Designing a minibinder against an LPD1 domain-containing protein

The target is an LPD1 domain-containing protein from Aureispira sp. CCB-QB1.

Target sequence, possibly a single domain: TNIINLTRYYEENRFDEPTEKKVRFVFSGGVGSFAHEYGHFLDYFFGARIENHPKIYALSDGRSTDPRRINYDAAKMPMRYWMEEILEKAYWDKSKTADSSYVRRIRKAIPKQYLDYFLRRNEIFARLFEQYVGYKLQEMKIQNIFLTKTKYHAIQYMTPTELKTVVPLFDKLLLQMRKHF

Starting binder: GLGGNADPDNPEDIVKFLRLNLKLIEKIFDNADDEEKVEELLKEFKKALKKDFKSVADKIYVSFVSYEDDGKIIDNLVIFLGDRMITVERVR

A model of the two together, with the target as the first chain:
Amino acid sequence: TNIINLTRYYEENRFDEPTEKKVRFVFSGGVGSFAHEYGHFLDYFFGARIENHPKIYALSDGRSTDPRRINYDAAKMPMRYWMEEILEKAYWDKSKTADSSYVRRIRKAIPKQYLDYFLRRNEIFARLFEQYVGYKLQEMKIQNIFLTKTKYHAIQYMTPTELKTVVPLFDKLLLQMRKHF
Amino acid sequence: GLGGNADPDNPEDIVKFLRLNLKLIEKIFDNADDEEKVEELLKEFKKALKKDFKSVADKIYVSFVSYEDDGKIIDNLVIFLGDRMITVERVR
């Protein structure tokens, strides 16, 4: 009978765009957003400096909201290949013909005029990278609230069950990145 | 209500609003499986938000979404209030 005893206030910071049509979120309840920003760094640094592409700057393809897989040669562009594996799992259900449960939830919860931001390939990657770091720290029995949040609200984040499906793909991506350190 | 001058950037005003409207919020959750009833109640809830948060009345959106986590159903009333996203959560 205690159906609603908890009220949550929830905002999230993001990059400010120079235009008047920015979407702004402020997250309360933790300081665990450094991993999100580091995810953006990895996405853009490796795309720009290590695994170059003549037309696609970031590994993720940046602010694009196109859910369709870009078919990279796994031997020639392995980081871009594994990025696409992650994004494909994020966007599509198991059949790869319909939205994933993650995207369906975002589309249902987020007003249409803000959907572009939430469905950008770079933002999906950064949010999932943040969750991945949190997942790996938990496996190591390490808690660092500076790096990641202690709780993820599963509107724009994956549920634990969803996240488990992308963890091995992140492992593969990071193995490729590790070769350059 | 809060008299139209509630501040969407003030967490205390947001919490006050939610407490004052808890009965309507509970009604939304109690009807979670009836999509048409939820849609009707969300319109009523949005109206209450607009009445109290007049400064952002044209940037108020509400939705209701449920997902499963660890065998439990998590119901979410999602509120966009200006540039802020707020969720009210129930586990069942």

All structures and binding effects described here are predicted by computation, and none has been measured.

The first trial makes S63A+D69P+E89I in the starting binder, which serves as the initial parent, and the variant ranks far worse. In the parent, S63 hydrogen-bonds to the backbone of target A109, D69 rests against target P160, and E89 hydrogen-bonds to target H153. The new side chains cannot form hydrogen bonds, and proline generally fits poorly in a strand. The variant cannot be placed reliably on the target, however, so these explanations remain inferences.

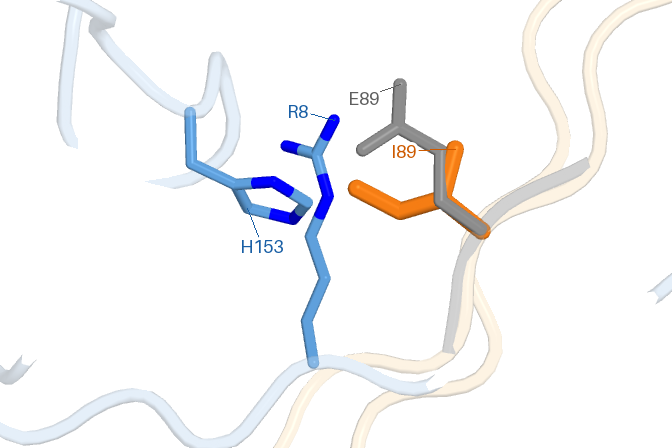
E89I near target R8 and H153, with the variant laid onto the parent's pose, the old side chain in gray, the new one in orange and target residues in blue. Dashes in these pictures mark polar contacts in a single prediction; the text counts only contacts that most of the models share.

Y61K+F64W+D69W, the second trial, is strongly disfavored by the calculation. The parent's Y61 lies against target P111, Q113 and Y114 and hydrogen-bonds to that glutamine, while its F64 only grazes target K108. A flexible, charged lysine is probably a poor substitute for the tyrosine ring, and the tryptophans add considerable bulk to the first strand. No dependable complex emerges to show which change matters.

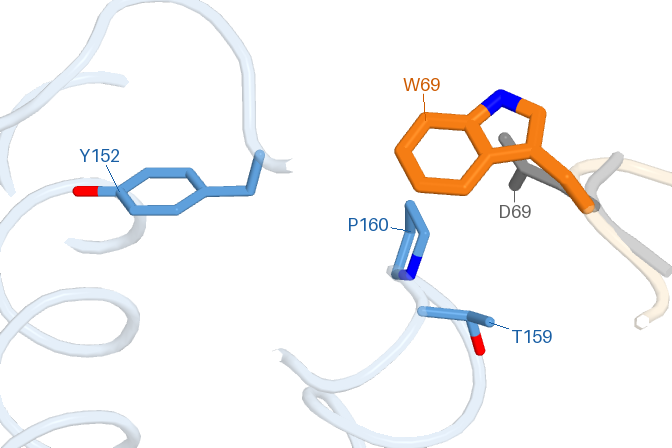
D69W with target Y152, T159 and P160, the variant superposed on the parent's pose.

Trial 3, I14V+N76S, ranks about the same as the parent, which is retained. The binder shifts, bringing V14 in its first helix against target F27 and its M85 against target Q156. In exchange, S76 has much less contact with target I155 than the asparagine has, and binder D69 leaves target P160. The gains and losses may simply cancel.

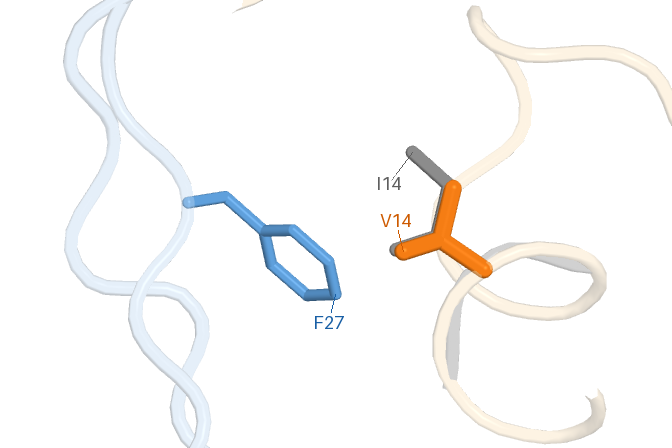
I14V beside target F27, with the parent laid onto the new pose.

With V15I+D69E+T87V, trial 4 gives a design that is more likely to bind, by the model. Binder I15 reaches target F27, whereas the valine has no stable partner. E69, one methylene longer than aspartate, keeps the contact with target P160 and adds hydrogen bonds to target T159 and T161, including the backbone of the latter. In the third strand, where T87 only brushes target I155, V87 forms a backbone hydrogen bond with target V26. Valine's preference for strands may encourage this pairing. Each mutation gains a contact, so none can take sole credit, and all three pass into the new parent.

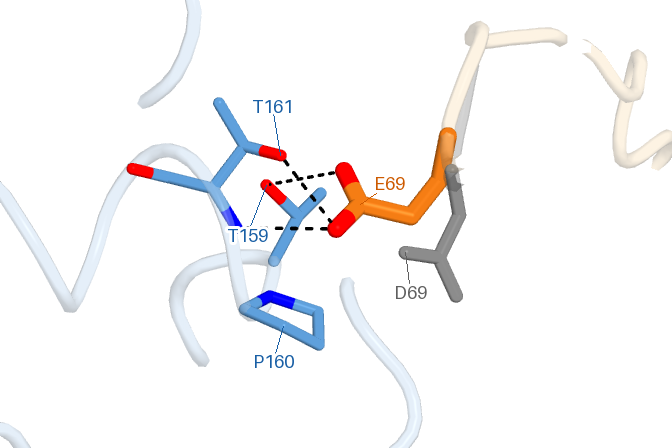
D69E among target T159, P160 and T161, with the previous binder laid onto the new pose.

Trial 5 introduces F80L+E89Q and is far inferior by the score. The ring of binder F80, in the second strand, contacts target I110, P111 and Y114, but leucine loses the isoleucine. Binder Q89 preserves the backbone pairing with target R24 while trading a hydrogen bond to target H153 for one to that arginine. Other contacts rearrange, and the backbone of binder G82 loses its hydrogen bond to target Y114. Poorer filling of a hydrophobic patch is a plausible cause, though the loss of the glutamate's charge may contribute.

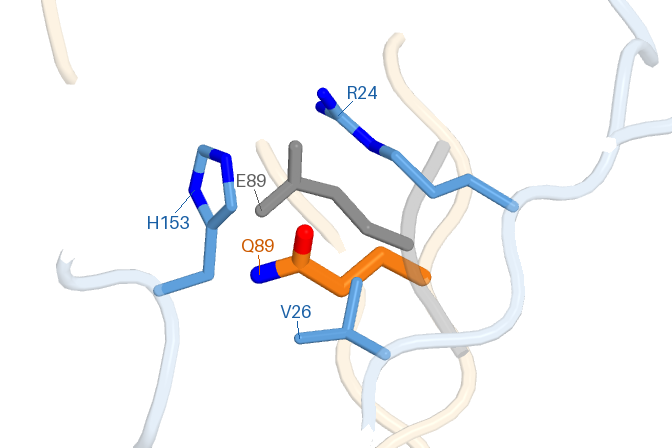
E89Q with target R24, V26 and H153.

The calculation disfavors L18M+F80Y+E89M, the sixth trial. Binder Y80 keeps the same partners as phenylalanine, but the pose moves and the bond from binder G82 to target Y114 again disappears. M18 gives up the leucine's contact with target F25, and M89 loses the hydrogen bonds to target R24 and H153. With losses so widely spread, the added hydroxyl cannot be singled out.

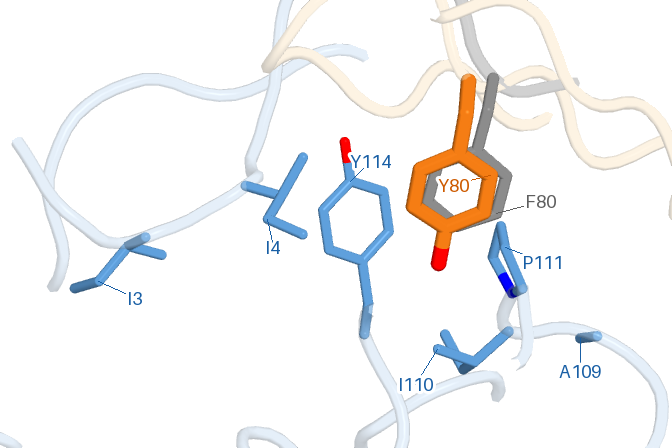
F80Y with target I3, I4, A109, I110, P111 and Y114.

In trial 7, R19K+D30E+F64I ranks worse than the parent. Binder D30 forms a salt bridge with target K21 that E30 does not reproduce, despite having the same charge. K19 loses the arginine's faint contact with target F25, and binder position 64 remains at the fringe of target K108. Elsewhere, binder E69 loses its hydrogen bond to target T159. Even conservative exchanges appear able to upset the geometry of polar contacts.

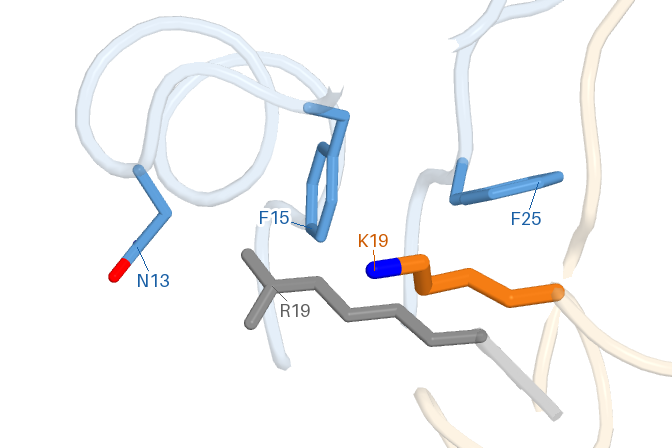
R19K near target N13, F15 and F25.

L22Y+S63Q+V87G makes the design of trial 8 less likely to bind, by the model. Binder residue 22 moves from target F15 and E17 to target V23. Q63 still touches target A109 but lacks the serine's hydrogen bond to its backbone, and binder Y61 parts from target Q113. G87 retains the backbone bond to target V26, which shows that this bond needs no side chain, although glycine may make the strand less stable.

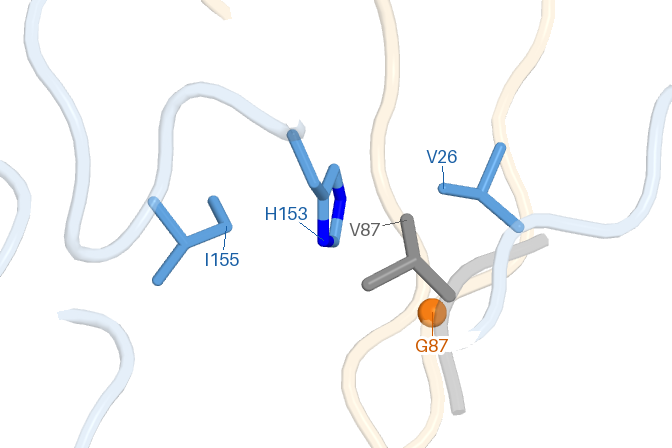
V87G with target V26, H153 and I155.

Trial 9, D83E+R84K, is favored by the calculation. In a binder loop, the longer E83 settles against target Y114, which the aspartate hardly reaches, while K84 only skims target N2, I3 and S28. Binder P11 gains contact with target L6, and binder V87 with target H153, although hydrogen bonds to target Q113 and H153 are lost. Both charges are conserved, so reach and shape are the likelier source of the gain. The two mutations are carried forward in the new parent.

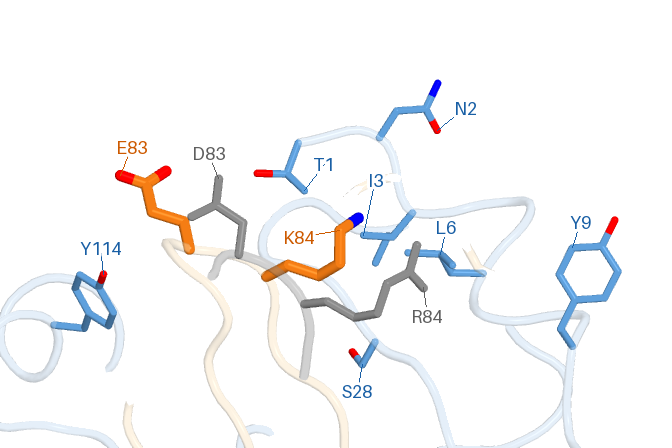
D83E and R84K with target residues including N2, I3, S28 and Y114.

For L22H+Y61D+E69D, the tenth trial, the ranking is far worse. Binder H22 contacts target F15 in place of F25. D61 keeps only target P111 among the tyrosine's partners, and target Y114 also loses its contacts with binder G82 and E83. D69 still hydrogen-bonds to target T161, but no longer to its backbone or to target T159. The shorter side chains seem to weaken both ends of the first strand's interface at once.

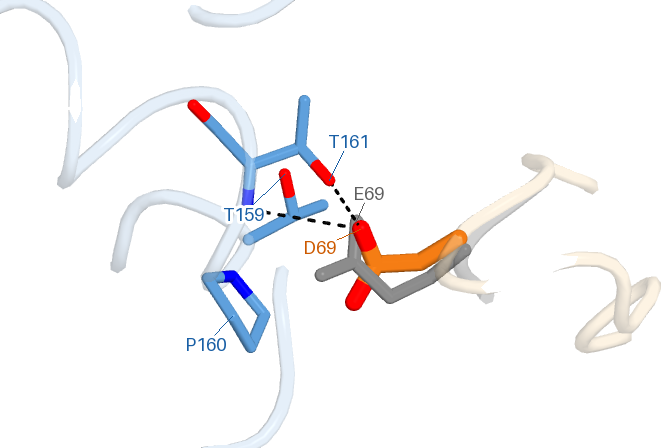
E69D beside target T159, P160 and T161.

Trial 11 combines L18F+E83M+E89V and proves much inferior by the score. In a shifted pose, binder F18 touches target F25 but loses target F27, while M83 stays against target Y114. V89 maintains the backbone pairing with target R24 but cannot replace the glutamate's salt bridge to target K151. That loss fits the earlier results at binder position 89, though none of them isolates it.

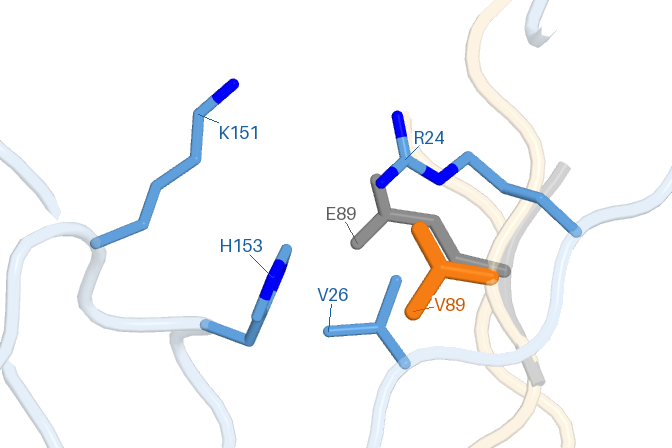
E89V with target R24, V26, K151 and H153.

G1S+L42K+S66P, in trial 12, is superior by the score. Binder positions 1 and 42 have no lasting contact with the target before or after, and P66 only edges up to target K108, so direct contacts do not explain the result. Elsewhere, binder Y61 regains its hydrogen bond to target Q113, and binder V65 and V78 reach target I155 and A109 respectively. A few contacts lapse, including the salt bridge to target K151. A subtle adjustment of the binder's sheet is one possible cause. This variant becomes the parent.

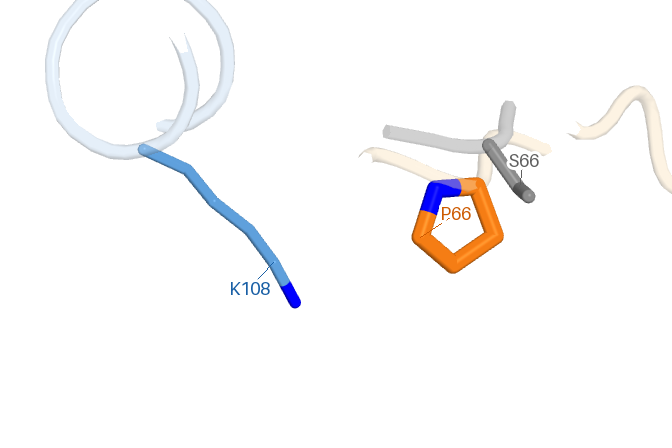
S66P near target K108.

The model makes V65A+D70I+R90H, trial 13, far less likely to bind. In the parent, V65 sits against target K108, A109 and I155, R90 lies along target K22 and V23, and D70 is marginally in contact with target T161. Alanine would offer less nonpolar surface and histidine less reach, but the variant's placement is too uncertain to confirm either effect.

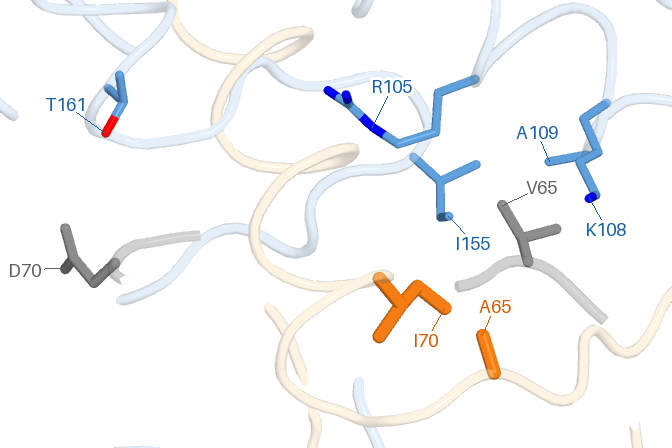
V65A and D70I with target R105, K108, A109, I155 and T161, the variant overlaid on the parent's pose.

Trial 14 pairs Y61R+E69A, and the calculation strongly disfavors it. Binder R61 still touches target P111 and hydrogen-bonds to target Q113, but it loses target Y114. A69 gives up all of the glutamate's interactions with target T159, P160 and T161. Keeping the bond to the glutamine evidently does not make up for the combined loss of the aromatic ring and the carboxylate.

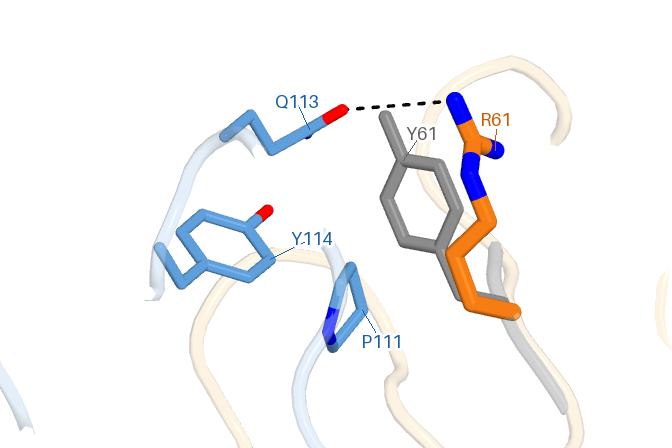
Y61R with target P111, Q113 and Y114.

S63I+V87W+V91H ranks far worse in trial 15. Isoleucine removes the hydroxyl with which binder S63 bonds to the backbone of target A109. Tryptophan may be too large for the place where binder V87 meets target H153 and I155, while binder V91 has no regular contact to lose. The model finds no convincing arrangement of the complex, so crowding is only a conjecture.

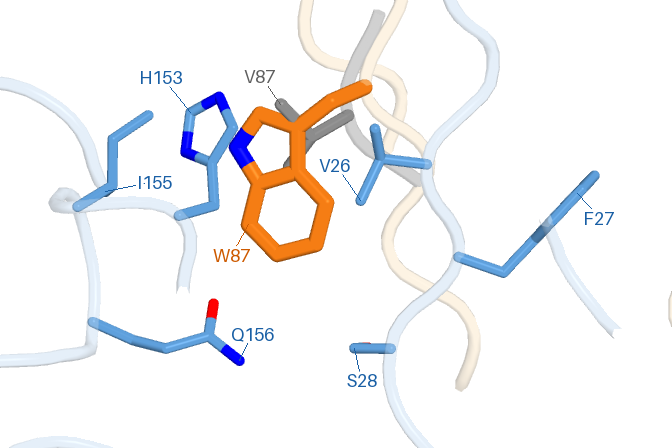
V87W among target V26, F27, S28, H153, I155 and Q156.

In trial 16, Y61I+Y67E+F80S is greatly inferior by the score. The parent's Y61 and F80 together cover the target surface around P111 and Y114, and its Y67 lies against target R105, A154 and T159. Removing these rings together probably strips away much of the buried surface. The variant has no trustworthy binding geometry from which to apportion the effect.

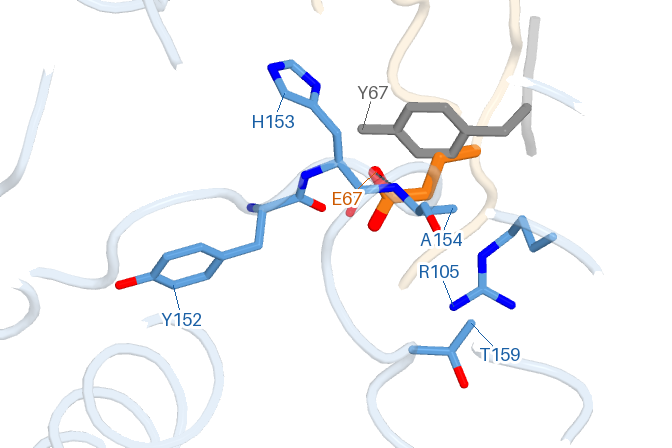
Y67E with target R105, Y152, H153, A154 and T159.

Trial 17, D9P+E69R, is much less likely to bind, by the model. Binder D9 lies in a loop without a consistent target partner, whereas E69 is hydrogen-bonded to target T159 and T161. Arginine is longer, oppositely charged and unable to accept hydrogen bonds as a carboxylate does. It is the more obvious suspect, but the complex is not reliably modelled, and an effect of proline on the loop cannot be excluded.

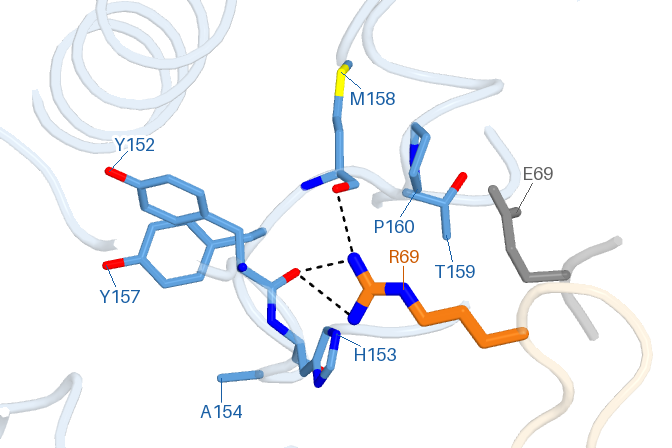
E69R with target residues including Y152, Y157, M158, T159 and P160.

The best design overall is that of trial 12, which ranks far better than the starting binder and carries G1S+V15I+L42K+S66P+D69E+D83E+R84K+T87V. Its interface is predicted with confidence.

Final binder: SLGGNADPDNPEDIIKFLRLNLKLIEKIFDNADDEEKVEELKKEFKKALKKDFKSVADKIYVSFVPYEEDGKIIDNLVIFLGEKMIVVERVR

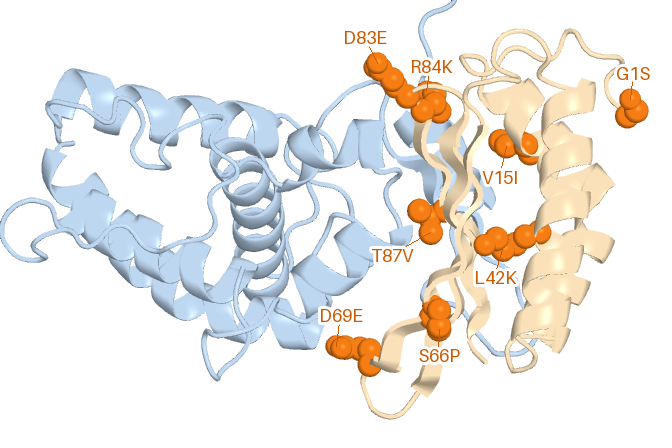
The whole final complex, with the target in pale blue, the binder in pale orange and the side chains that differ from the start as orange spheres.

Against this target, the predictions favor a sheet that presents aromatic and compact hydrophobic side chains. Binder Y61 and F80 between them cover target I110, P111, Q113, Y114 and F118, and binder Y67 spans target R105, A154 and T159. Valines at binder positions 65, 78 and 87 gather around target I155. The polar contacts appear to depend on length, with a small serine at binder position 63 for the backbone of target A109, and a glutamate at binder position 69 for target T159 and T161.

The predictions also favor an edge strand in which binder M85, V87 and E89 pair through their backbones with target S28, V26 and R24. Glutamate seems to suit position 89, where it ends in a salt bridge with target R24. In the preceding binder loop, G82 and E83 engage target Y114. The binder's first helix adds a nonpolar face, setting I14, I15, L18, L22 and F29 against target V23, F25 and F27.

The changes to avoid are those that remove the rings at binder positions 61, 67 and 80, replace S63, shorten or neutralize E69, take the charge from E89, or put a very small or very large residue at position 87. Because every trial combines mutations, these preferences are inferred from recurring patterns in the predictions and are not established for any one residue.